# Mutating an antibody against a HicB family protein

The target is a HicB family protein from the Parcubacteria group, possibly a single domain of it. Its site combines a helical face with neighbouring strands and loops, and the binder is an antibody Fv. Every structure and outcome here comes from computer prediction, with no assay behind it.

Target: MNQGITGRILEYVAVFEQEHDGGFSVVIPALPGCISEGDTFEEAQENIQEAAELYLSVMKERRNLIPKQSRFVVAAVGVKV

Starting antibody: VH: QVQLQESGAEVMKPGASVKISCKATGYTYTRQRIEWMKQRPGGGLEYIGEIIISSGRTYYNEKFKGKATFTADTSSNTAYMQLSSLTSEDSAVYYCARNVVGALYWGQGTTLTVSS VL: DIELTQSPATLSVTPGDSVSLSCRASQSIYDALHWYQQKSHEPPRLLIKYTDVLESGIPSRFSGSGSGTDFTLSINSVETEDFGMYFCGQSLQRLLTFGGGTKLEIK

Antibody residues are marked HC (heavy chain) or LC (light chain), and unmarked residues are the target's. Numbering is sequential along each chain. Each variant is built on, and compared with, the best design so far: the template.

## HC V101I and LC V53I

With HC V101I and LC V53I, predicted binding comes out stronger than for the starting antibody. In CDR-H3, HC I101 keeps valine's contacts with L54 and Y55 and adds A51, so its extra carbon plausibly covers more of this hydrophobic helix face. In CDR-L2, LC I53 stays against R62 but trades V58 and E61 for M59. Either could be responsible, and both enter the template.

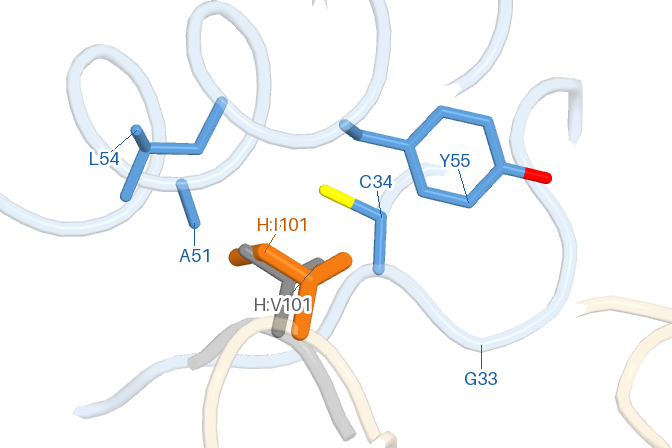
HC V101I near A51, L54 and Y55, with the old side chain gray, the new one orange and target residues blue. Dashes in these pictures mark polar contacts in a single prediction; the text goes by what most predictions agree on, which may be fewer bonds.

## HC R33Y and LC Q93T

HC R33Y with LC Q93T gives no real change in predicted binding. In CDR-H1, tyrosine replaces a salt bridge to E37 with hydrogen bonds to S36 and E37, while HC R57 takes over the charge pairing. This looks like an even trade. LC 93 only grazes I35 either way, and the template stays.

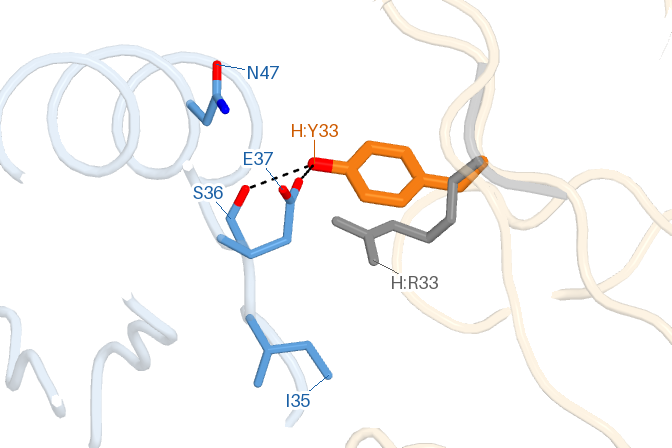
HC R33Y beside I35, S36, E37 and N47.

## HC R33Y and HC I52V

The model estimates that HC R33Y with HC I52V boosts binding. HC Y33 makes the same hydrogen bonds but now also rests against E37, as does HC V52 in CDR-H2. HC R57 pairs with E37 and hydrogen-bonds to the G38 backbone. Since the tyrosine brought no gain alongside isoleucine, the smaller valine may give its ring room to settle. Both mutations are carried forward.

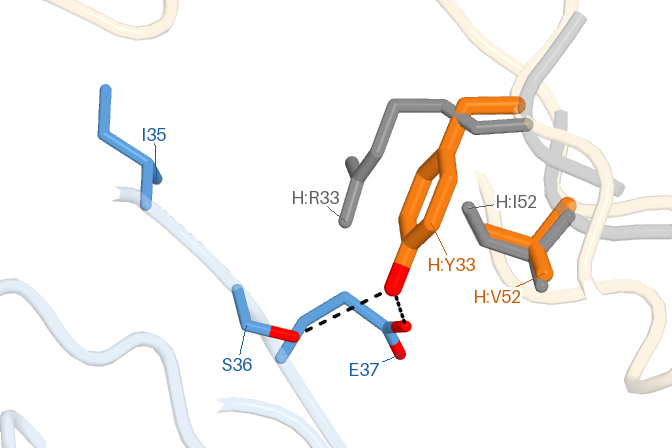
HC R33Y and HC I52V around I35, S36 and E37.

## HC R57Y and LC Y30D

With HC R57Y and LC Y30D applied, binding is expected to be sharply reduced, and no reliable complex emerges. The template's HC R57 forms salt bridges with E19, D21, E37 and D39, which a neutral tyrosine cannot replace. Aspartate at LC 30 also removes the ring lying against P32 and brings negative charge toward an acidic target.

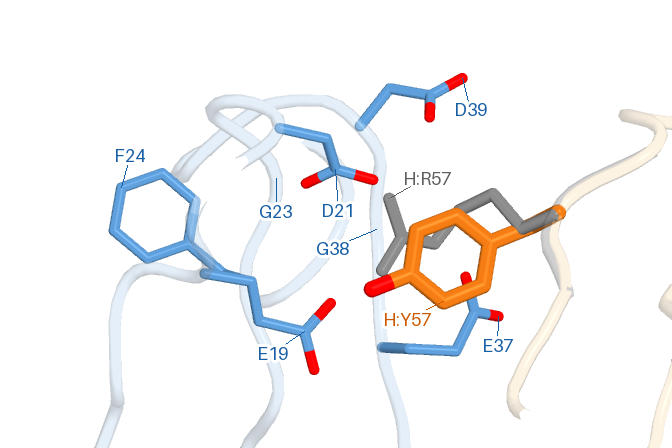
HC R57Y laid onto the template's pose, near E19, D21, E37 and D39.

## LC A32F, LC Y50F and LC L92Y

For LC A32F, LC Y50F and LC L92Y, predicted binding is far lower, with no trustworthy pose. LC A32 skims P32 and G33, and LC L92 sits against P32, so aromatic rings at both may crowd that loop. LC Y50, which contacts Y55 and M59, loses only its hydroxyl. The effects cannot be separated.

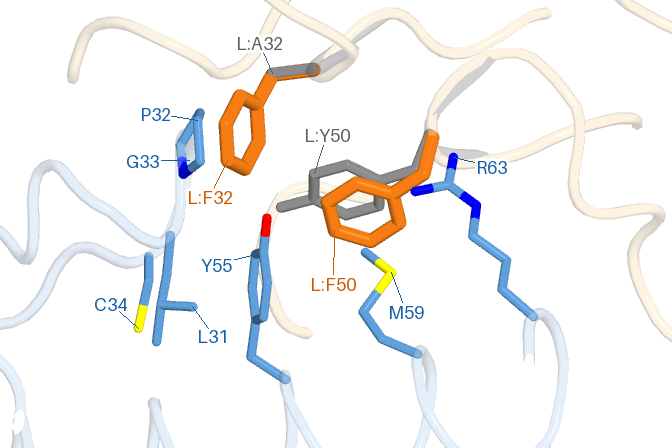
LC Y50F and LC A32F overlaid on the template's pose, near P32, G33, Y55 and M59.

## HC Y33R, LC I53V and LC L92Y

The variant with HC Y33R, LC I53V and LC L92Y is predicted to bind much less tightly than the template. The restored HC R33 bonds to the I35 backbone without recovering its original salt bridge, and the tyrosine's hold on S36 and E37 is gone. LC V53 keeps R62, trading R63 for V58 and E61, while LC Y92 still meets P32. Undoing the arrangement around E37 is a plausible cost.

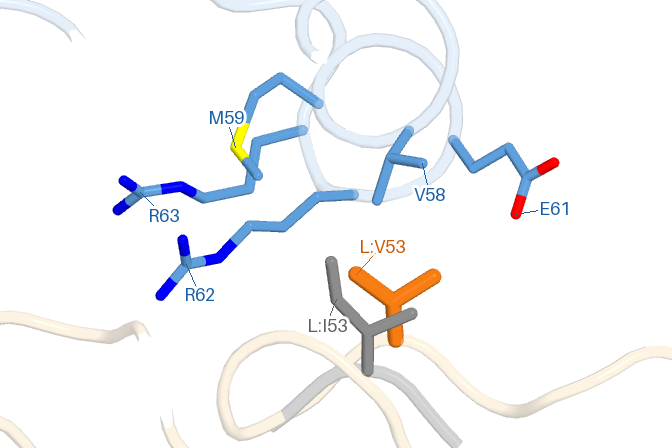
LC I53V beside V58, E61, R62 and R63.

## LC I53G, LC L54F and LC R94P

With LC I53G, LC L54F and LC R94P, modelled binding comes out far weaker, and the antibody finds no dependable placement. Glycine removes the side chain lying against R62 and R63, next to LC L54 and its backbone hydrogen bond to R62. In CDR-L3, proline gives up the salt bridge to E19 and arginine's contacts with S25 and I35.

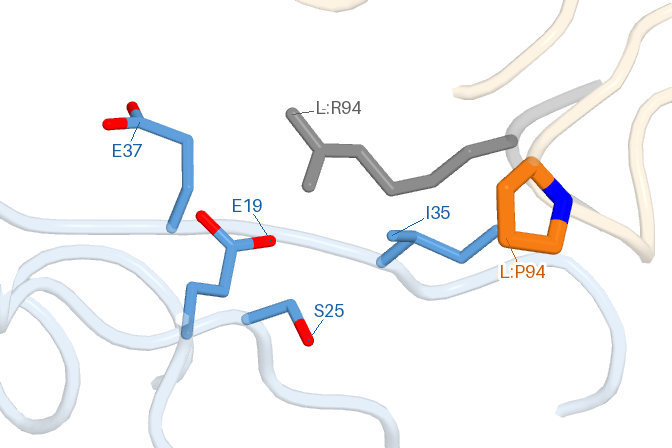
LC R94P superimposed on the template's pose, near E19, S25 and I35.

## HC Y29S, HC V52I and LC I53V

HC Y29S, HC V52I and LC I53V make a much worse predicted binder. HC 29 only brushes E50 either way, and LC V53 swaps R63 for V58. HC I52 still touches E37, but HC Y33 loses both its hydrogen bond and its packing there. That fits the idea that isoleucine crowds the tyrosine, though it does not isolate the cause.

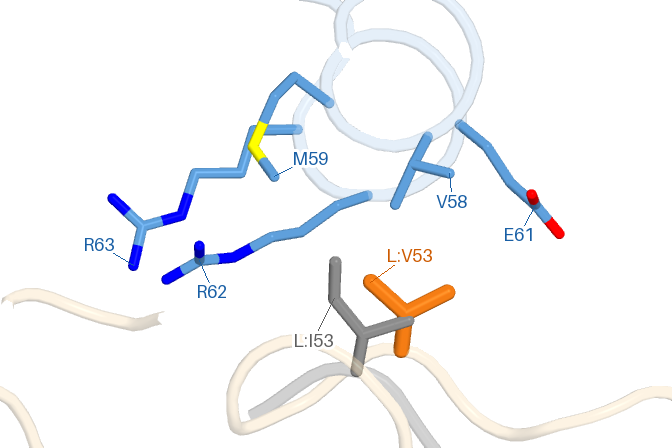
LC I53V near V58, M59, R62 and R63.

## LC Q93T and LC L96F

The model estimates that LC Q93T with LC L96F leaves binding about unchanged. In CDR-L3, LC 93 remains at the fringe of I35, and neither residue at LC 96 makes lasting contact with the target. These peripheral positions seem tolerant, but the template stays as it is.

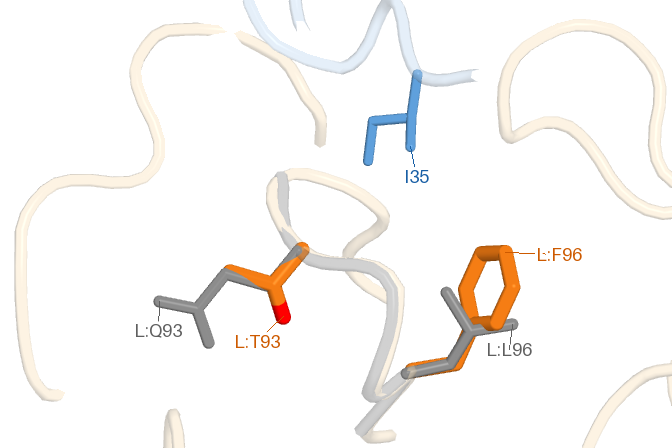
LC Q93T and LC L96F, shown with I35.

## HC I53L, HC A103L and LC D31M

With HC I53L, HC A103L and LC D31M applied, predicted binding is enhanced. HC 53 stays off the target, HC L103 just reaches V58, and LC M31 abandons a salt bridge to R63 without finding a steady partner.

These direct contacts hardly explain the gain. The fit may have shifted, since HC T30 now meets E50, and LC K49 in the framework touches V58 and pairs with E61, although some hydrogen bonds disappear. All three mutations join the template.

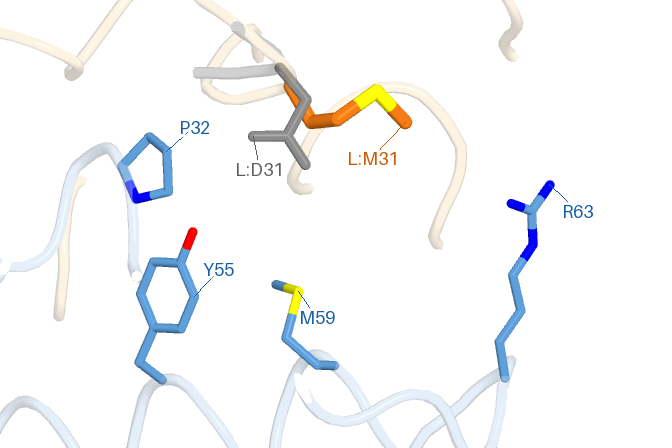
LC D31M near P32, Y55, M59 and R63.

## HC R31E and HC V100F

For HC R31E with HC V100F, computed binding is far lower, and no convincing complex forms. HC R31 pairs with E37 and E43 and lies against N47, so glutamate there probably turns attraction into repulsion. Phenylalanine also adds bulk where HC V100 lightly touches L54.

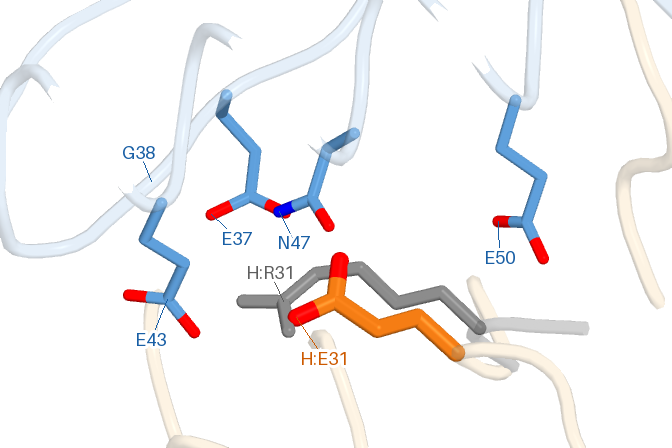
HC R31E laid onto the template's pose, near E37, E43, N47 and E50.

## HC T30H and LC R94F

The HC T30H and LC R94F variant is expected to bind much less tightly than the template. Histidine loses threonine's contact with E50, while phenylalanine exchanges the E19 salt bridge for a glancing touch on I35. LC D52 also lets go of R62, so the loss may be spread across the interface.

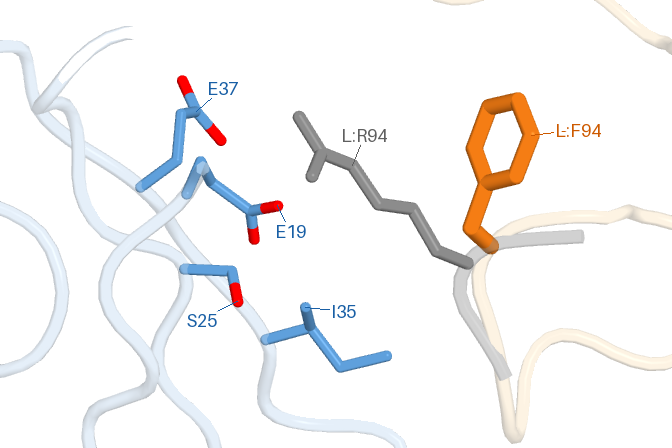
LC R94F beside E19, S25, I35 and E37.

## HC Y29F and LC A32P

With HC Y29F and LC A32P, predicted binding comes out weaker. HC 29 remains marginal at E50. LC P32 presses against the target's P32 and G33, and new contacts appear with L54, Y55 and M59, but HC V52 leaves E37. Added packing evidently need not help, perhaps because proline reshapes CDR-L1 and shifts the antibody.

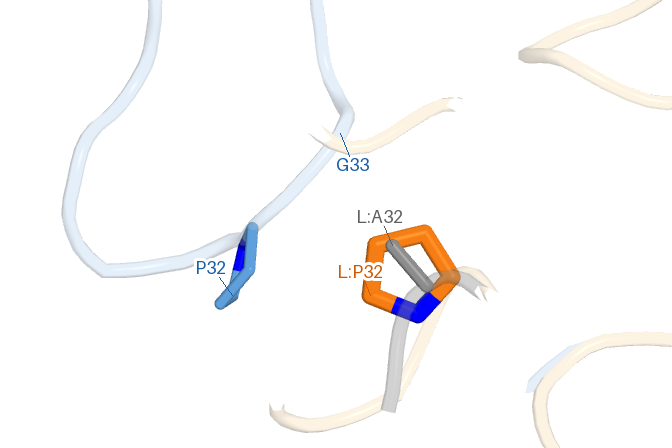
LC A32P next to the target's P32 and G33.

## HC T30V and HC V52K

HC T30V with HC V52K yields a worse binder in the model. HC V30 loses E50. HC K52 forms salt bridges with E37 and E43, but HC R31 moves from those residues to E46 and E50, and HC Y33 loses its bond to S36. The lysine appears to compete for acids that already have a partner.

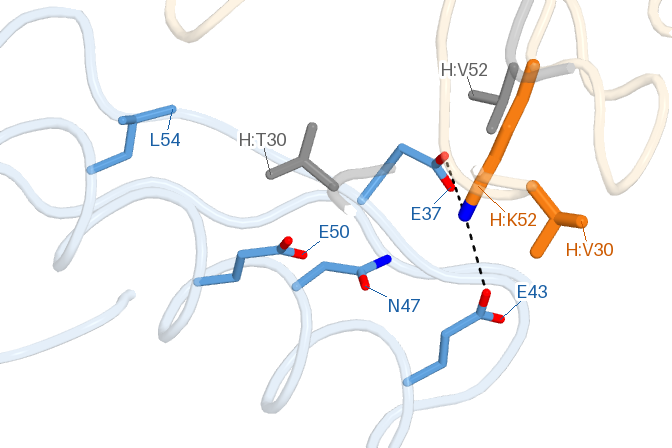
HC V52K and HC T30V near E37, E43, N47 and E50.

## HC I101G, LC Y30F and LC L92Q

The model estimates that HC I101G, LC Y30F and LC L92Q greatly diminish binding, leaving the pose uncertain. Glycine strips away the side chain covering A51, L54 and Y55, probably a major loss. At P32, LC Y30F keeps its ring, but LC L92Q makes a nonpolar partner polar.

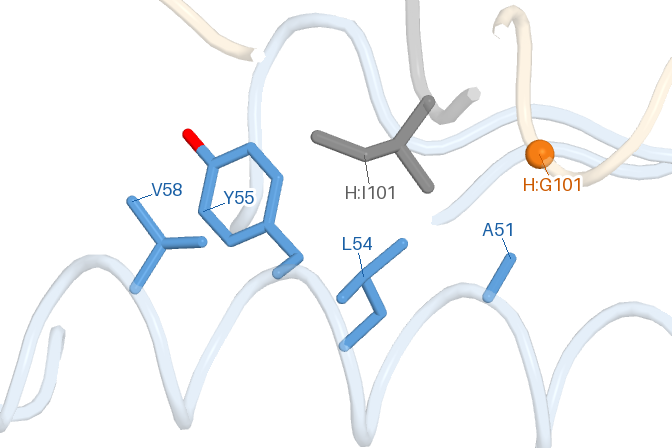
HC I101G with A51, L54, Y55 and V58.

## HC Y33N and HC I101F

With HC Y33N and HC I101F applied, predicted binding is strongly reduced, and no credible pose remains. Asparagine can hydrogen-bond, but may be too short to replace tyrosine at S36 and E37. Phenylalanine is hydrophobic, yet may be too bulky for isoleucine's place against the helix.

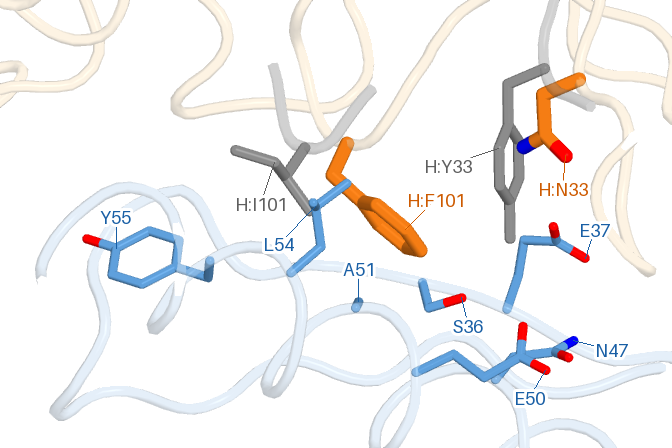
HC I101F and HC Y33N, shown with S36, E37, A51, L54 and Y55.

## HC T30I and LC D52P

For HC T30I with LC D52P, modelled binding is much lower. HC I30 leaves E50 and barely reaches L54. Proline contacts R62 and L65 but cannot keep aspartate's salt bridge to R62. LC I53 also slips off R62, and HC V52 off E37, suggesting a wider displacement that the new packing does not repay.

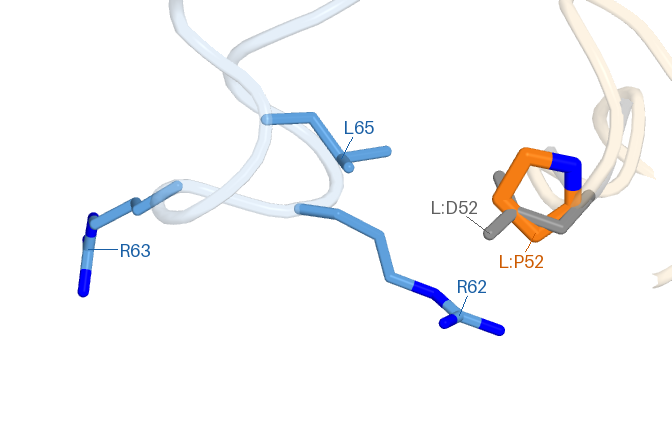
LC D52P near R62, R63 and L65.

## HC R57K, LC D52H and LC S91F

The variant with HC R57K, LC D52H and LC S91F is predicted to bind far less tightly, with no reliable pose. Lysine keeps the charge but lacks arginine's broad guanidinium group for bridging the acidic cluster. Histidine removes the negative partner of R62, and phenylalanine may crowd G33 and I35, which LC S91 only grazes. Any of these could contribute.

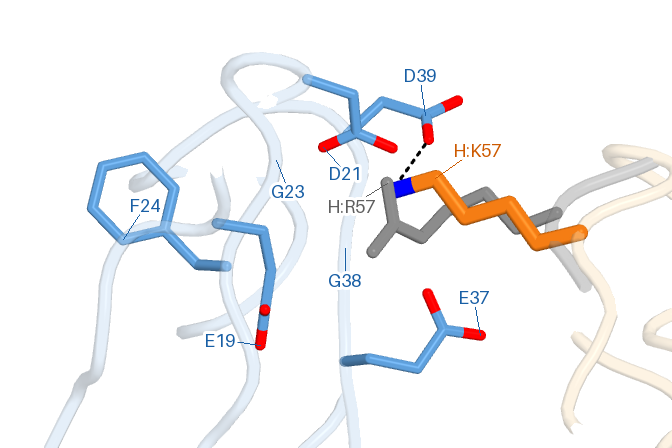
HC R57K with E19, D21, E37 and D39.

## The resulting antibody

The best design carries HC R33Y, I52V, I53L, V101I and A103L, plus LC D31M and V53I. It is predicted to bind far better than the starting antibody, with moderate confidence in the modelled interface.

Its sequence: VH: QVQLQESGAEVMKPGASVKISCKATGYTYTRQYIEWMKQRPGGGLEYIGEIVLSSGRTYYNEKFKGKATFTADTSSNTAYMQLSSLTSEDSAVYYCARNVIGLLYWGQGTTLTVSS VL: DIELTQSPATLSVTPGDSVSLSCRASQSIYMALHWYQQKSHEPPRLLIKYTDILESGIPSRFSGSGSGTDFTLSINSVETEDFGMYFCGQSLQRLLTFGGGTKLEIK

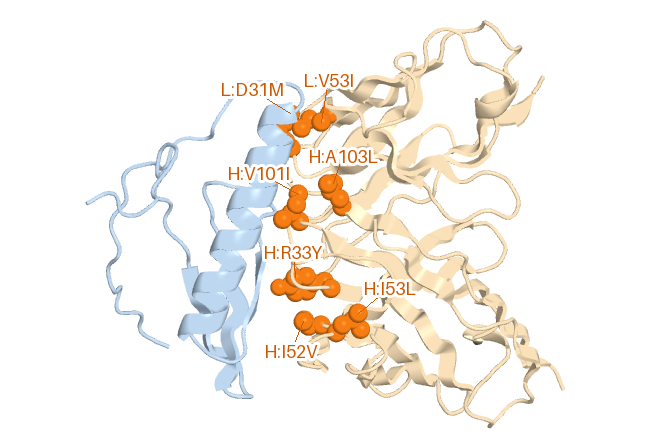
The whole final complex, with the target pale blue, the antibody pale orange and side chains that differ from the start as orange spheres.

## What this target wants

The predictions favor arginines facing the acidic surface: HC R57 at E19, D21, E37 and D39, HC R31 at E37 and E43, and LC R94 at E19. Between them, E37 suits a hydrogen-bonding tyrosine at HC 33 beside a small valine at HC 52.

Along the helix, they favor HC T30 at E50, a medium-sized aliphatic HC I101 on A51, L54 and Y55, and LC Y50 and LC I53 on the stretch from Y55 to R62. LC K49 and LC D52 supply opposite charges for E61 and R62, while LC Y30 and LC L92 cover P32.

Because the mutations come in groups, single-position lessons remain inferences. The predictions argue against replacing those arginines, adding a competing lysine at HC 52, putting glycine or proline at contact positions, and fitting large rings into snug spaces.